# Antibody substitutions against a BFN domain-containing protein

A loop tryptophan stands out in this site on a BFN domain-containing protein from a Chloroflexota bacterium. The site is also rich in arginines and spans helices, strands and loops.

Target sequence: MTSESAAESLDAPTDPERLVLVIRVGGAEGPESARFVLVRDGDEGPLRLLNVAGPTFNTGVAEVVSDALGARLGVEPAAEPLACGERRPHRVARWREGRIGVGWVRAVAVTVDAELDPALPLIEVETLTLDEAEAALATSLERALLRDGASLLEG

Starting antibody Fv: VH: EVQLLESGGGLVQPGGSLRLSCAASGFTFRAFYMAWVRQAPGKGLEWVSRINPDGSDTHYADSVKGRFTISRDNSKNTLYLQMNSLRAEDTAVYYCAGSLPDFSFLTGHSTVDLFIHWGQGTLVTVSS VL: DIQMTQSPSSLSASVGDRVTITCRASQSVDIYLAWYQQKPGKAPKLLIYKASIRVTGVPSRFSGSGSGTEFSLTISGLQPDDFATYYCQQYGFTPPTFGQGTKVEIK

Computed backbone of the complex, before any changes:
Amino acid sequence: MTSESAAESLDAPTDPERLVLVIRVGGAEGPESARFVLVRDGDEGPLRLLNVAGPTFNTGVAEVVSDALGARLGVEPAAEPLACGERRPHRVARWREGRIGVGWVRAVAVTVDAELDPALPLIEVETLTLDEAEAALATSLERALLRDGASLLEG
Amino acid sequence: EVQLLESGGGLVQPGGSLRLSCAASGFTFRAFYMAWVRQAPGKGLEWVSRINPDGSDTHYADSVKGRFTISRDNSKNTLYLQMNSLRAEDTAVYYCAGSLPDFSFLTGHSTVDLFIHWGQGTLVTVSS
Amino acid sequence: DIQMTQSPSSLSASVGDRVTITCRASQSVDIYLAWYQQKPGKAPKLLIYKASIRVTGVPSRFSGSGSGTEFSLTISGLQPDDFATYYCQQYGFTPPTFGQGTKVEIK
Repeated sequence: MTSESAAESLDAPTDPERLVLVIRVGGAEGPESARFVLVRDGDEGPLRLLNVAGPTFNTGVAEVVSDALGARLGVEPAAEPLACGERRPHRVARWREGRIGVGWVRAVAVTVDAELDPALPLIEVETLTLDEAEAALATSLERALLRDGASLLEG
Repeated sequence: EVQLLESGGGLVQPGGSLRLSCAASGFTFRAFYMAWVRQAPGKGLEWVSRINPDGSDTHYADSVKGRFTISRDNSKNTLYLQMNSLRAEDTAVYYCAGSLPDFSFLTGHSTVDLFIHWGQGTLVTVSS
Repeated sequence: DIQMTQSPSSLSASVGDRVTITCRASQSVDIYLAWYQQKPGKAPKLLIYKASIRVTGVPSRFSGSGSGTEFSLTISGLQPDDFATYYCQQYGFTPPTFGQGTKVEIK
């Protein structure tokens, strides 16, 4: 039996938090030198922010982000600390389970100094100015997350 | 370059046990879902088991539940399969395979069984 | 479990031929369908995922199509390197399940 009739659980997160990586390349010379990483499936898919399942009891945010950068982009984060944005709710259509839930996402801002070297054959990588990245993202949620991450990197 | 190297296969009697290992290199092992996929001689591919990146969540095919245990040691970049109570129908080449999930947080789809890295396999023969 | 049925089980073809392999799922798997190539004595190799997206480096003569329950893999202009066994696999549900395979042999 599903738990969809439990009123207290409908508004609470039912899925692990997702981390949306706002990855800056450059920017030491000022904001106009900064580029942001978007990814796509193959040559023709929509551009999106890289995202991963959030930490478990066994892993922290820094480890999850470092693992994702290594596994998907072939790089390590710069020595600068990670910065996390505020959590944002979103509706999740769990079609396999026949229910609607609430998921939580937040931007994690990270700087990469090294040249990107995508480690997987499955994705294409674009490095774009902030304005270009915002224009390329299809959803208002992703654009908000990009702005959250970019704001955290000011400093 | 990516490498997955299975070991531990061999000849074993029915009811016996074997432990397979899969040594990984050239990629960030701890970020991957890992799986065992087997292929009986002259037959097709059959998924056996999956383990998530931190090892906290495991799944098994019905044919092996209760007999096989998947585990991983991220400090050694190694995946394991403990096989107990082996049967003749477990005879197969066992492949180690790796997957990264594709998430769409808008629709909640999480796909963890797209096998992008494969080892060369290790043969397990269960015979009297 | 979702049953995957491939057709044909085997086929003979000549270099330069166009061949099509089909894969039917017992229920919708949306676009979460992969195609693998396997040569004798070797591990499978991922060719196509999300029904139609070629992995980087896979020749353009391979194309995939379909969604829901009906899928196909087409090889246009078969080359000697393409004689192998091909498997479809759904990865939209646990357990992931494979078709029984299609052996493509030289005529």

All structures and binding outcomes here are computed, and none has been tested by experiment. Antibody residues are marked HC (heavy chain) or LC (light chain), and unmarked residues belong to the target. Numbering is sequential along each chain. Each design is built on the reference, the best design so far, and its substitutions carry forward only if it becomes the new reference.

## HC Asp54Glu and HC Ser104Ala

HC Asp54 in CDR-H2 hydrogen-bonds to Thr56, and HC Ser104 in CDR-H3 grazes Arg48. On a quick computational pass, the pair seems binding-neutral. The longer glutamate has no steady contact and the alanine only brushes Asn51, so the Thr56 bond appears dispensable.

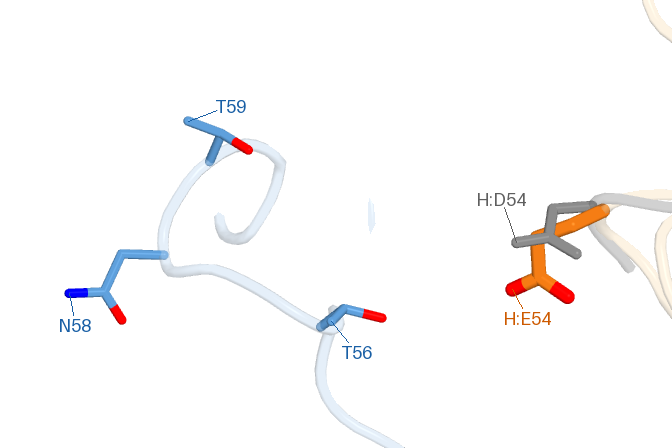
HC Asp54Glu near Thr56, Asn58 and Thr59, with the old side chain gray, the new one orange and target residues blue. These views use one predicted model apiece and draw its polar contacts as dashes; the text follows the consensus of the predictions, so the two can differ.

## HC Ala31Ser and HC Leu114Ile

HC Ala31 in CDR-H1 rests on the helix residue Asp67, while HC Leu114 in CDR-H3 skims Leu122. With both substitutions, predicted binding comes out far weaker than for the reference. The serine only grazes Asp67 and Ala71, the isoleucine loses touch, and HC Phe105 leaves Val20, Asn51 and Leu141. That lost packing may explain the drop, though neither substitution can be singled out.

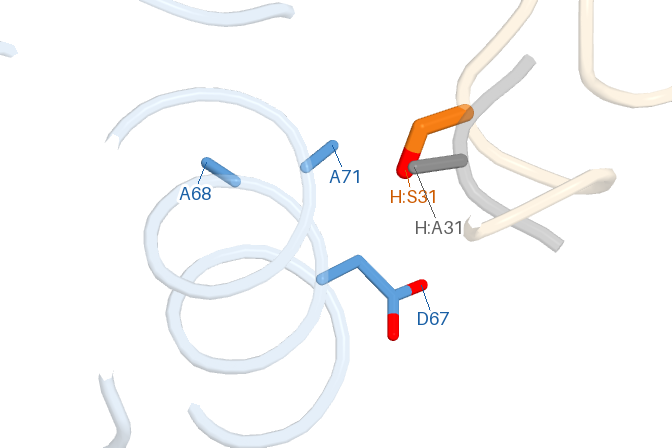
HC Ala31Ser beside Asp67, Ala68 and Ala71.

## HC Phe32Trp

HC Phe32 in CDR-H1 lightly touches Ala71 and Leu120. Checked computationally, tryptophan looks like a wash. The larger ring reaches Pro121, but hydrogen bonds from HC Thr28 to Ala71 and from the LC Thr56 backbone to Pro121 disappear, plausibly cancelling the gain.

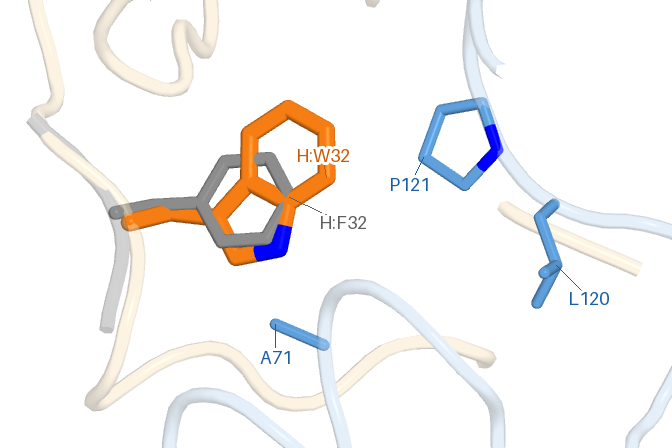
HC Phe32Trp with Ala71, Leu120 and Pro121.

## HC Thr28Ser and HC Pro101Arg

HC Thr28 in CDR-H1 sits against Ala71 and hydrogen-bonds to its backbone. In CDR-H3, the HC Pro101 backbone bonds to Arg72. In the prediction, this pair seems to hurt binding. The serine keeps the packing but loses its bond. The arginine keeps the Arg72 bond but presses against Arg18, where repulsion between positive charges is a likely cost.

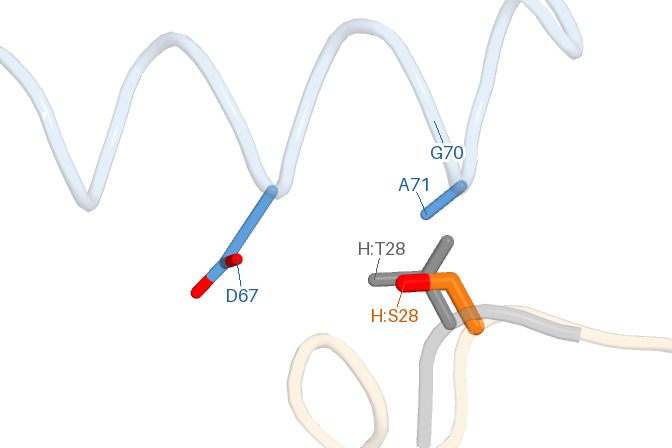
HC Thr28Ser near Asp67, Gly70 and Ala71.

## HC Leu106Phe and HC Ser110Arg

In CDR-H3, HC Leu106 loosely borders Thr139, Leu141 and the strand from His90 to Ala93, while HC Ser110 grazes Arg96. With these substitutions, modelled binding comes out far weaker. The phenylalanine packs against His90, Leu141 and Glu142, and may crowd HC Phe105, which loses Val20. The new arginine also brings a like charge close to Arg96.

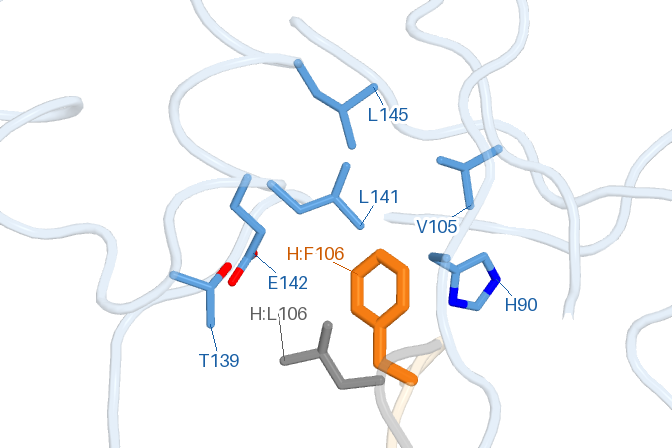
HC Leu106Phe among His90, Thr139, Leu141 and Glu142.

## HC Asp102His and HC Phe105Trp

HC Asp102 lies near the similarly charged Asp41. HC Phe105 nestles among Arg18, Val20, Asn51, His90, Val105, Leu141 and Glu142. Once modelled, this CDR-H3 pair looks no better or worse. Histidine removes the charge conflict, but tryptophan retains only the Asn51 and His90 packing, and LC Tyr49 loses its bond to Asp41. Gains and losses may offset each other.

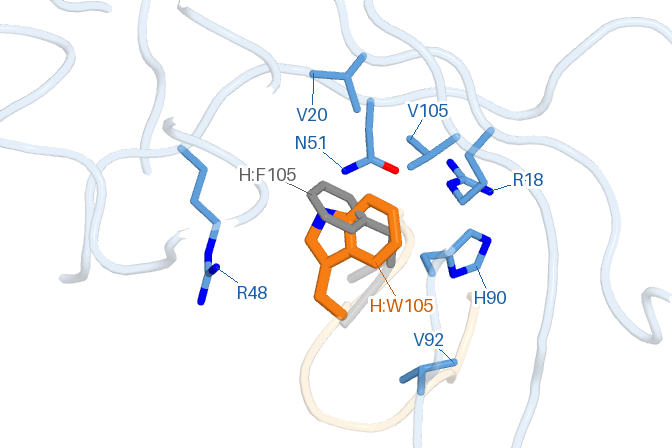
HC Phe105Trp with Arg18, Val20, Asn51, His90 and Val105.

## HC Ala31Leu and HC Leu100Val

HC Ala31 contacts Asp67, and HC Leu100 in CDR-H3 lies against Ala71, Arg72 and Leu120. A quick prediction suggests the pair hurts binding badly. The new leucine still meets Asp67, but the shorter valine leaves the helix and packs against Leu120 and Leu122. The antibody shifts, losing hydrogen bonds to Ala71 and Arg72, which suggests that side-chain size matters along this helix.

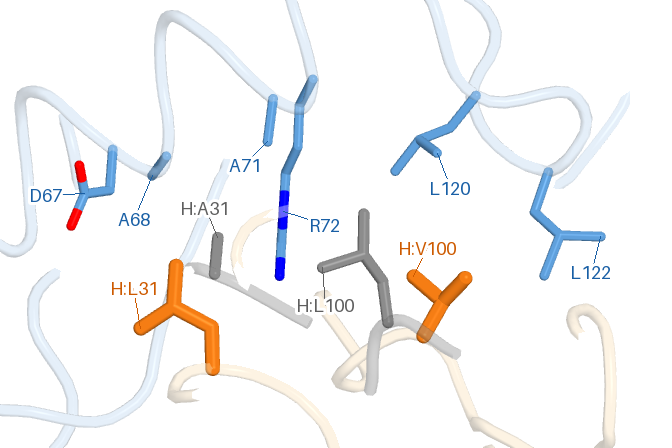
HC Leu100Val and HC Ala31Leu near Asp67, Ala71, Arg72, Leu120 and Leu122.

## HC Thr107Val

HC Thr107 in CDR-H3 brushes Val92 and Ala93. With valine, computed binding comes out about equal to the reference. The similarly shaped side chain still grazes Val92, so the threonine hydroxyl probably adds little.

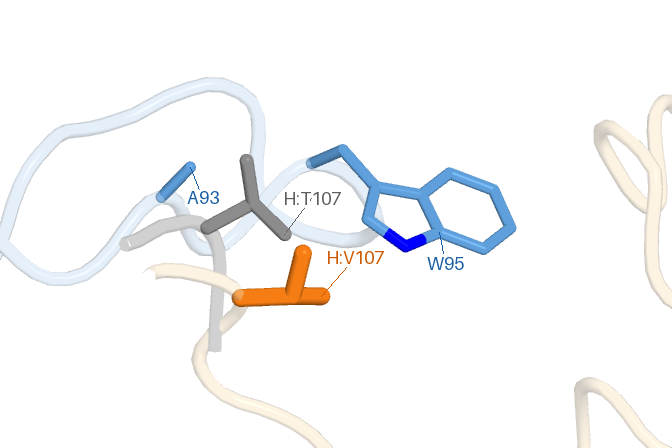
HC Thr107Val beside Ala93 and Trp95.

## HC Phe32Ile and HC Phe103Ile

HC Phe32 skims Ala71 and Leu120, and HC Phe103 in CDR-H3 skims Arg48 and Asn51. Checked computationally, the pair looks like a large downgrade. HC Ile32 just reaches Ala71, while HC Ile103 settles on Arg72 and Ile123. HC Leu100 loses Ala71 and Arg72, so one or both rings may help hold the loops in shape despite their light target contact.

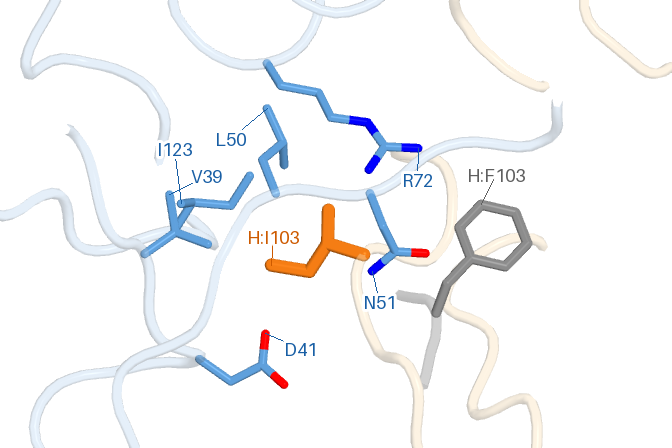
HC Phe103Ile near Asn51, Arg72 and Ile123, with the old binder laid onto the new pose.

## HC Ala31Arg

The methyl group of HC Ala31 rests on Asp67. On a computational pass, arginine seems to hurt binding. It lies against Asp67 and Ala71 without forming a salt bridge, and HC Thr28 loses its bond to Ala71. Alanine probably suits this close approach to the helix, consistent with the serine and leucine designs.

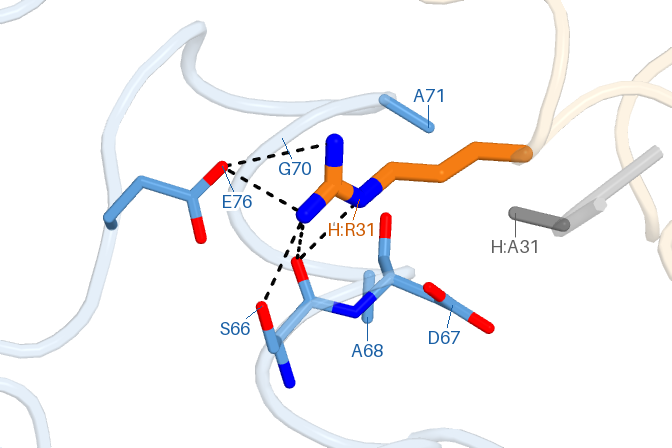
HC Ala31Arg near Asp67, Gly70, Ala71 and Glu76.

## HC Ile116Leu and LC Val55Pro

HC Ile116 in CDR-H3 contacts Leu120 and Leu122, and LC Val55 in CDR-L2 contacts Pro121 and Leu122. With both replaced, predicted binding is about level with the reference. The contacts persist, so this hydrophobic loop seems to accept similar nonpolar shapes.

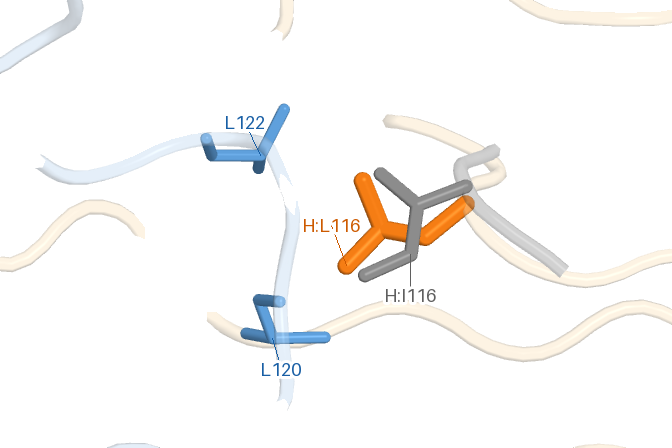
HC Ile116Leu with Leu120 and Leu122.

## HC Leu106Met

HC Leu106 makes only glancing contact with Thr139, Leu141 and His90 through Ala93. Modelled, methionine looks like an upgrade, and this design becomes the reference. Its backbone hydrogen-bonds to the Ala93 backbone. A flexible, unbranched side chain may let the loop settle more easily than leucine or phenylalanine does.

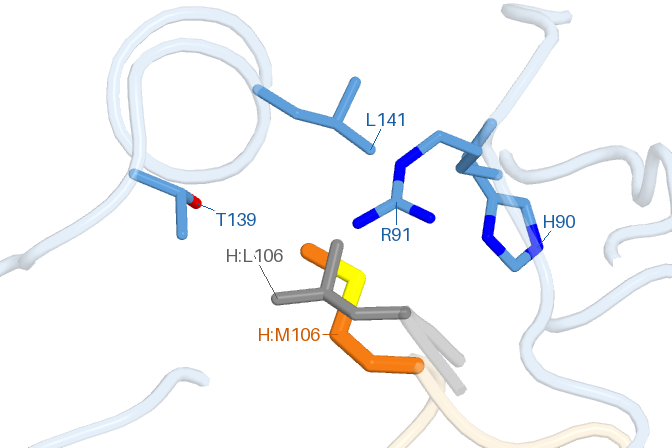
HC Leu106Met among His90, Arg91, Thr139 and Leu141.

## HC Ser104Asp

In the new reference, HC Ser104 grazes Asn51. A quick prediction suggests aspartate is binding-neutral. It finds no steady partner. Nearby, HC Asp102 gains a salt bridge to Arg48, and HC Phe103 trades Val39 and Arg40 for Arg18. As with alanine, the side chain here seems to matter little.

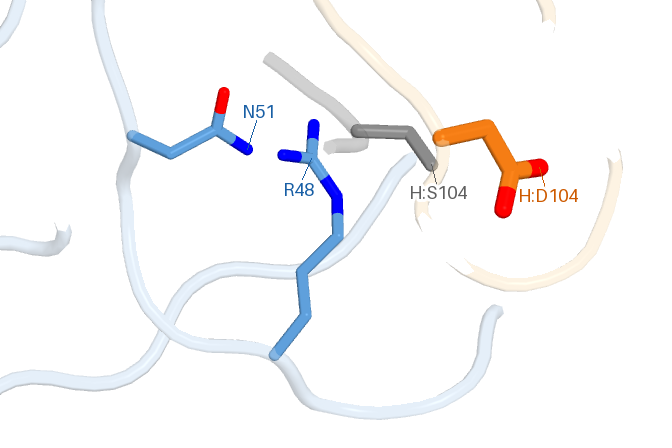
HC Ser104Asp near Arg48 and Asn51.

## HC Thr107Phe and LC Val29Tyr

HC Thr107 skims Val92 and Ala93, and LC Val29 in CDR-L1 skims Trp95. With both made aromatic, computed binding comes out weaker. The phenylalanine leans on Arg48 and the tyrosine brushes Arg96. HC Phe105 loses Leu141 and Glu142, suggesting that the added bulk disturbs its fit.

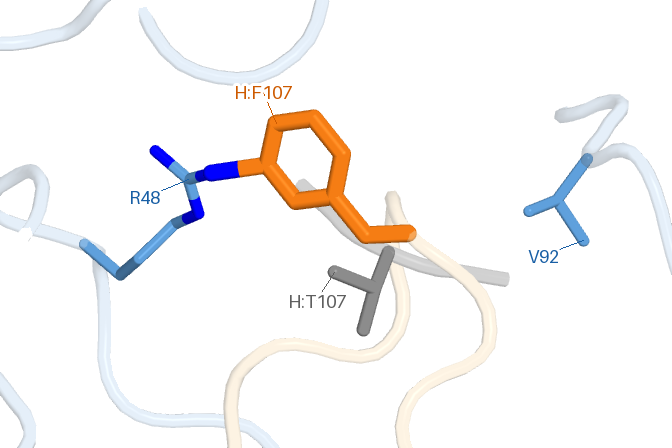
HC Thr107Phe near Arg48 and Val92, with the old binder laid onto the new pose.

## HC Thr107Phe and HC Ser110Trp

HC Thr107 borders Val92 and Ala93, while HC Ser110 lightly touches Arg96. Checked computationally, the pair looks like a downgrade. The phenylalanine meets Arg48, Thr139 and Glu142, and the tryptophan backbone bonds to Arg96. However, HC Phe105 gives up Val20 and Asn51 for Arg94. The ring at HC position 107 is a suspect in both designs, though it is never tested alone.

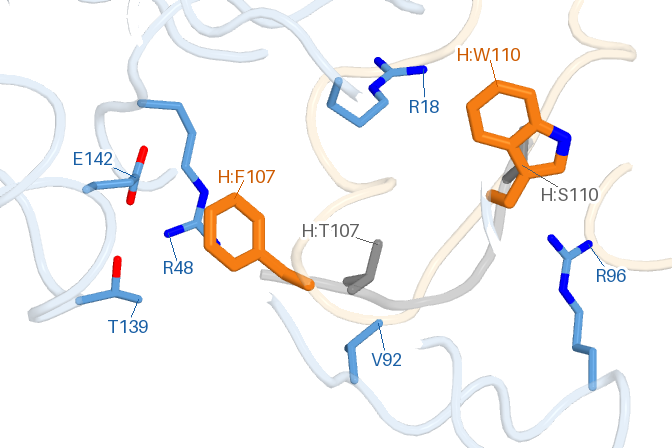
HC Thr107Phe and HC Ser110Trp near Arg48, Arg96, Thr139 and Glu142, with the old binder laid onto the new pose.

## LC Tyr32Leu

LC Tyr32 in CDR-L1 lies against Trp95, the loop tryptophan. In the prediction, leucine seems binding-neutral. It only grazes Trp95, so either that packing is dispensable or a new salt bridge from HC Asp102 to Arg48 compensates.

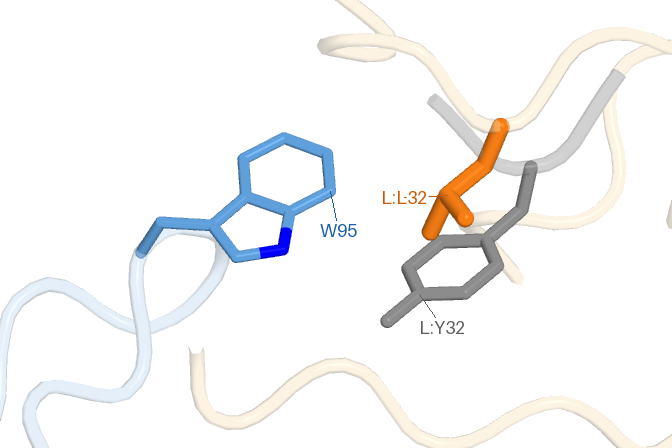
LC Tyr32Leu beside Trp95.

## HC Pro101Asp and HC Met106Glu

Through their backbones, HC Pro101 bonds to Arg72 and HC Met106 to Ala93. With both made acidic, predicted binding comes out stronger, and this design becomes the reference. The aspartate keeps the Arg72 bond and adds a salt bridge to Arg18, while the glutamate trades the Ala93 bond for packing against Thr139. HC Asp102 also pairs with Arg48, and the HC Gly108 backbone bonds to Arg94. A better charge match to this basic surface is the likely reason, although neither substitution is isolated.

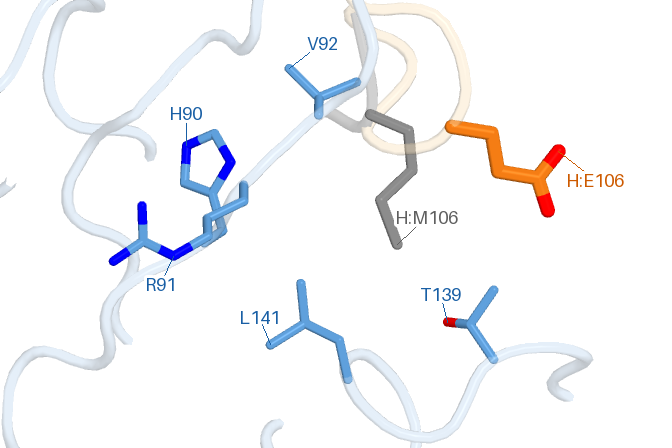
HC Met106Glu among His90, Arg91, Val92, Thr139 and Leu141.

## The resulting design

The best design carries HC Pro101Asp and HC Leu106Glu, the latter reached by way of methionine. It is predicted to bind better than the start, and its interface is modelled with confidence.

Final sequence: VH: EVQLLESGGGLVQPGGSLRLSCAASGFTFRAFYMAWVRQAPGKGLEWVSRINPDGSDTHYADSVKGRFTISRDNSKNTLYLQMNSLRAEDTAVYYCAGSLDDFSFETGHSTVDLFIHWGQGTLVTVSS VL: DIQMTQSPSSLSASVGDRVTITCRASQSVDIYLAWYQQKPGKAPKLLIYKASIRVTGVPSRFSGSGSGTEFSLTISGLQPDDFATYYCQQYGFTPPTFGQGTKVEIK

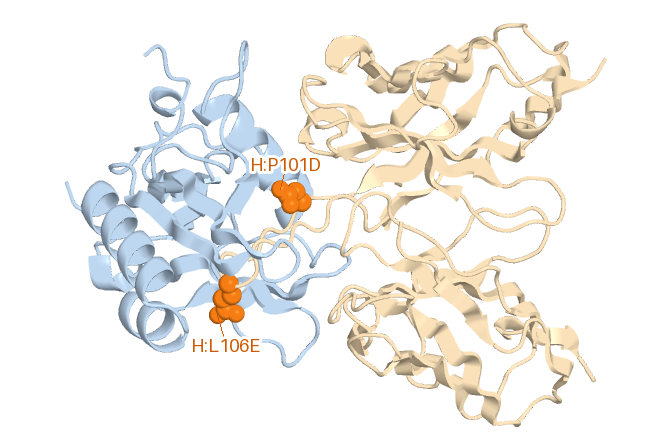
The final complex, with the target pale blue, the binder pale orange and side chains that differ from the start as orange spheres.

## What this target wants from a binder

The predictions favor an acidic CDR-H3 facing the target's arginines, with aspartate at HC position 101 beside Arg18 and a flexible, unbranched side chain at HC position 106. They also favor keeping the HC Phe105 ring seated among Val20, His90, Val105 and Leu141.

Along the helix, they favor a small HC Ala31, a full-length HC Leu100 against Ala71 and Arg72, and a retained salt bridge from HC Arg30 to Asp67. Nonpolar residues at HC position 116 and LC position 55 cover Leu122. LC Tyr49 and LC Lys50 hold Asp41, though like HC Arg30 they are never varied.

The predictions disfavor arginine next to Arg18 or Arg96, bulky rings at HC positions 106 and 107, replacing HC Ala31, and removing the HC Phe32 and HC Phe103 rings together. Most of these warnings rest on paired substitutions, so they are firmer for the combinations than for any single residue.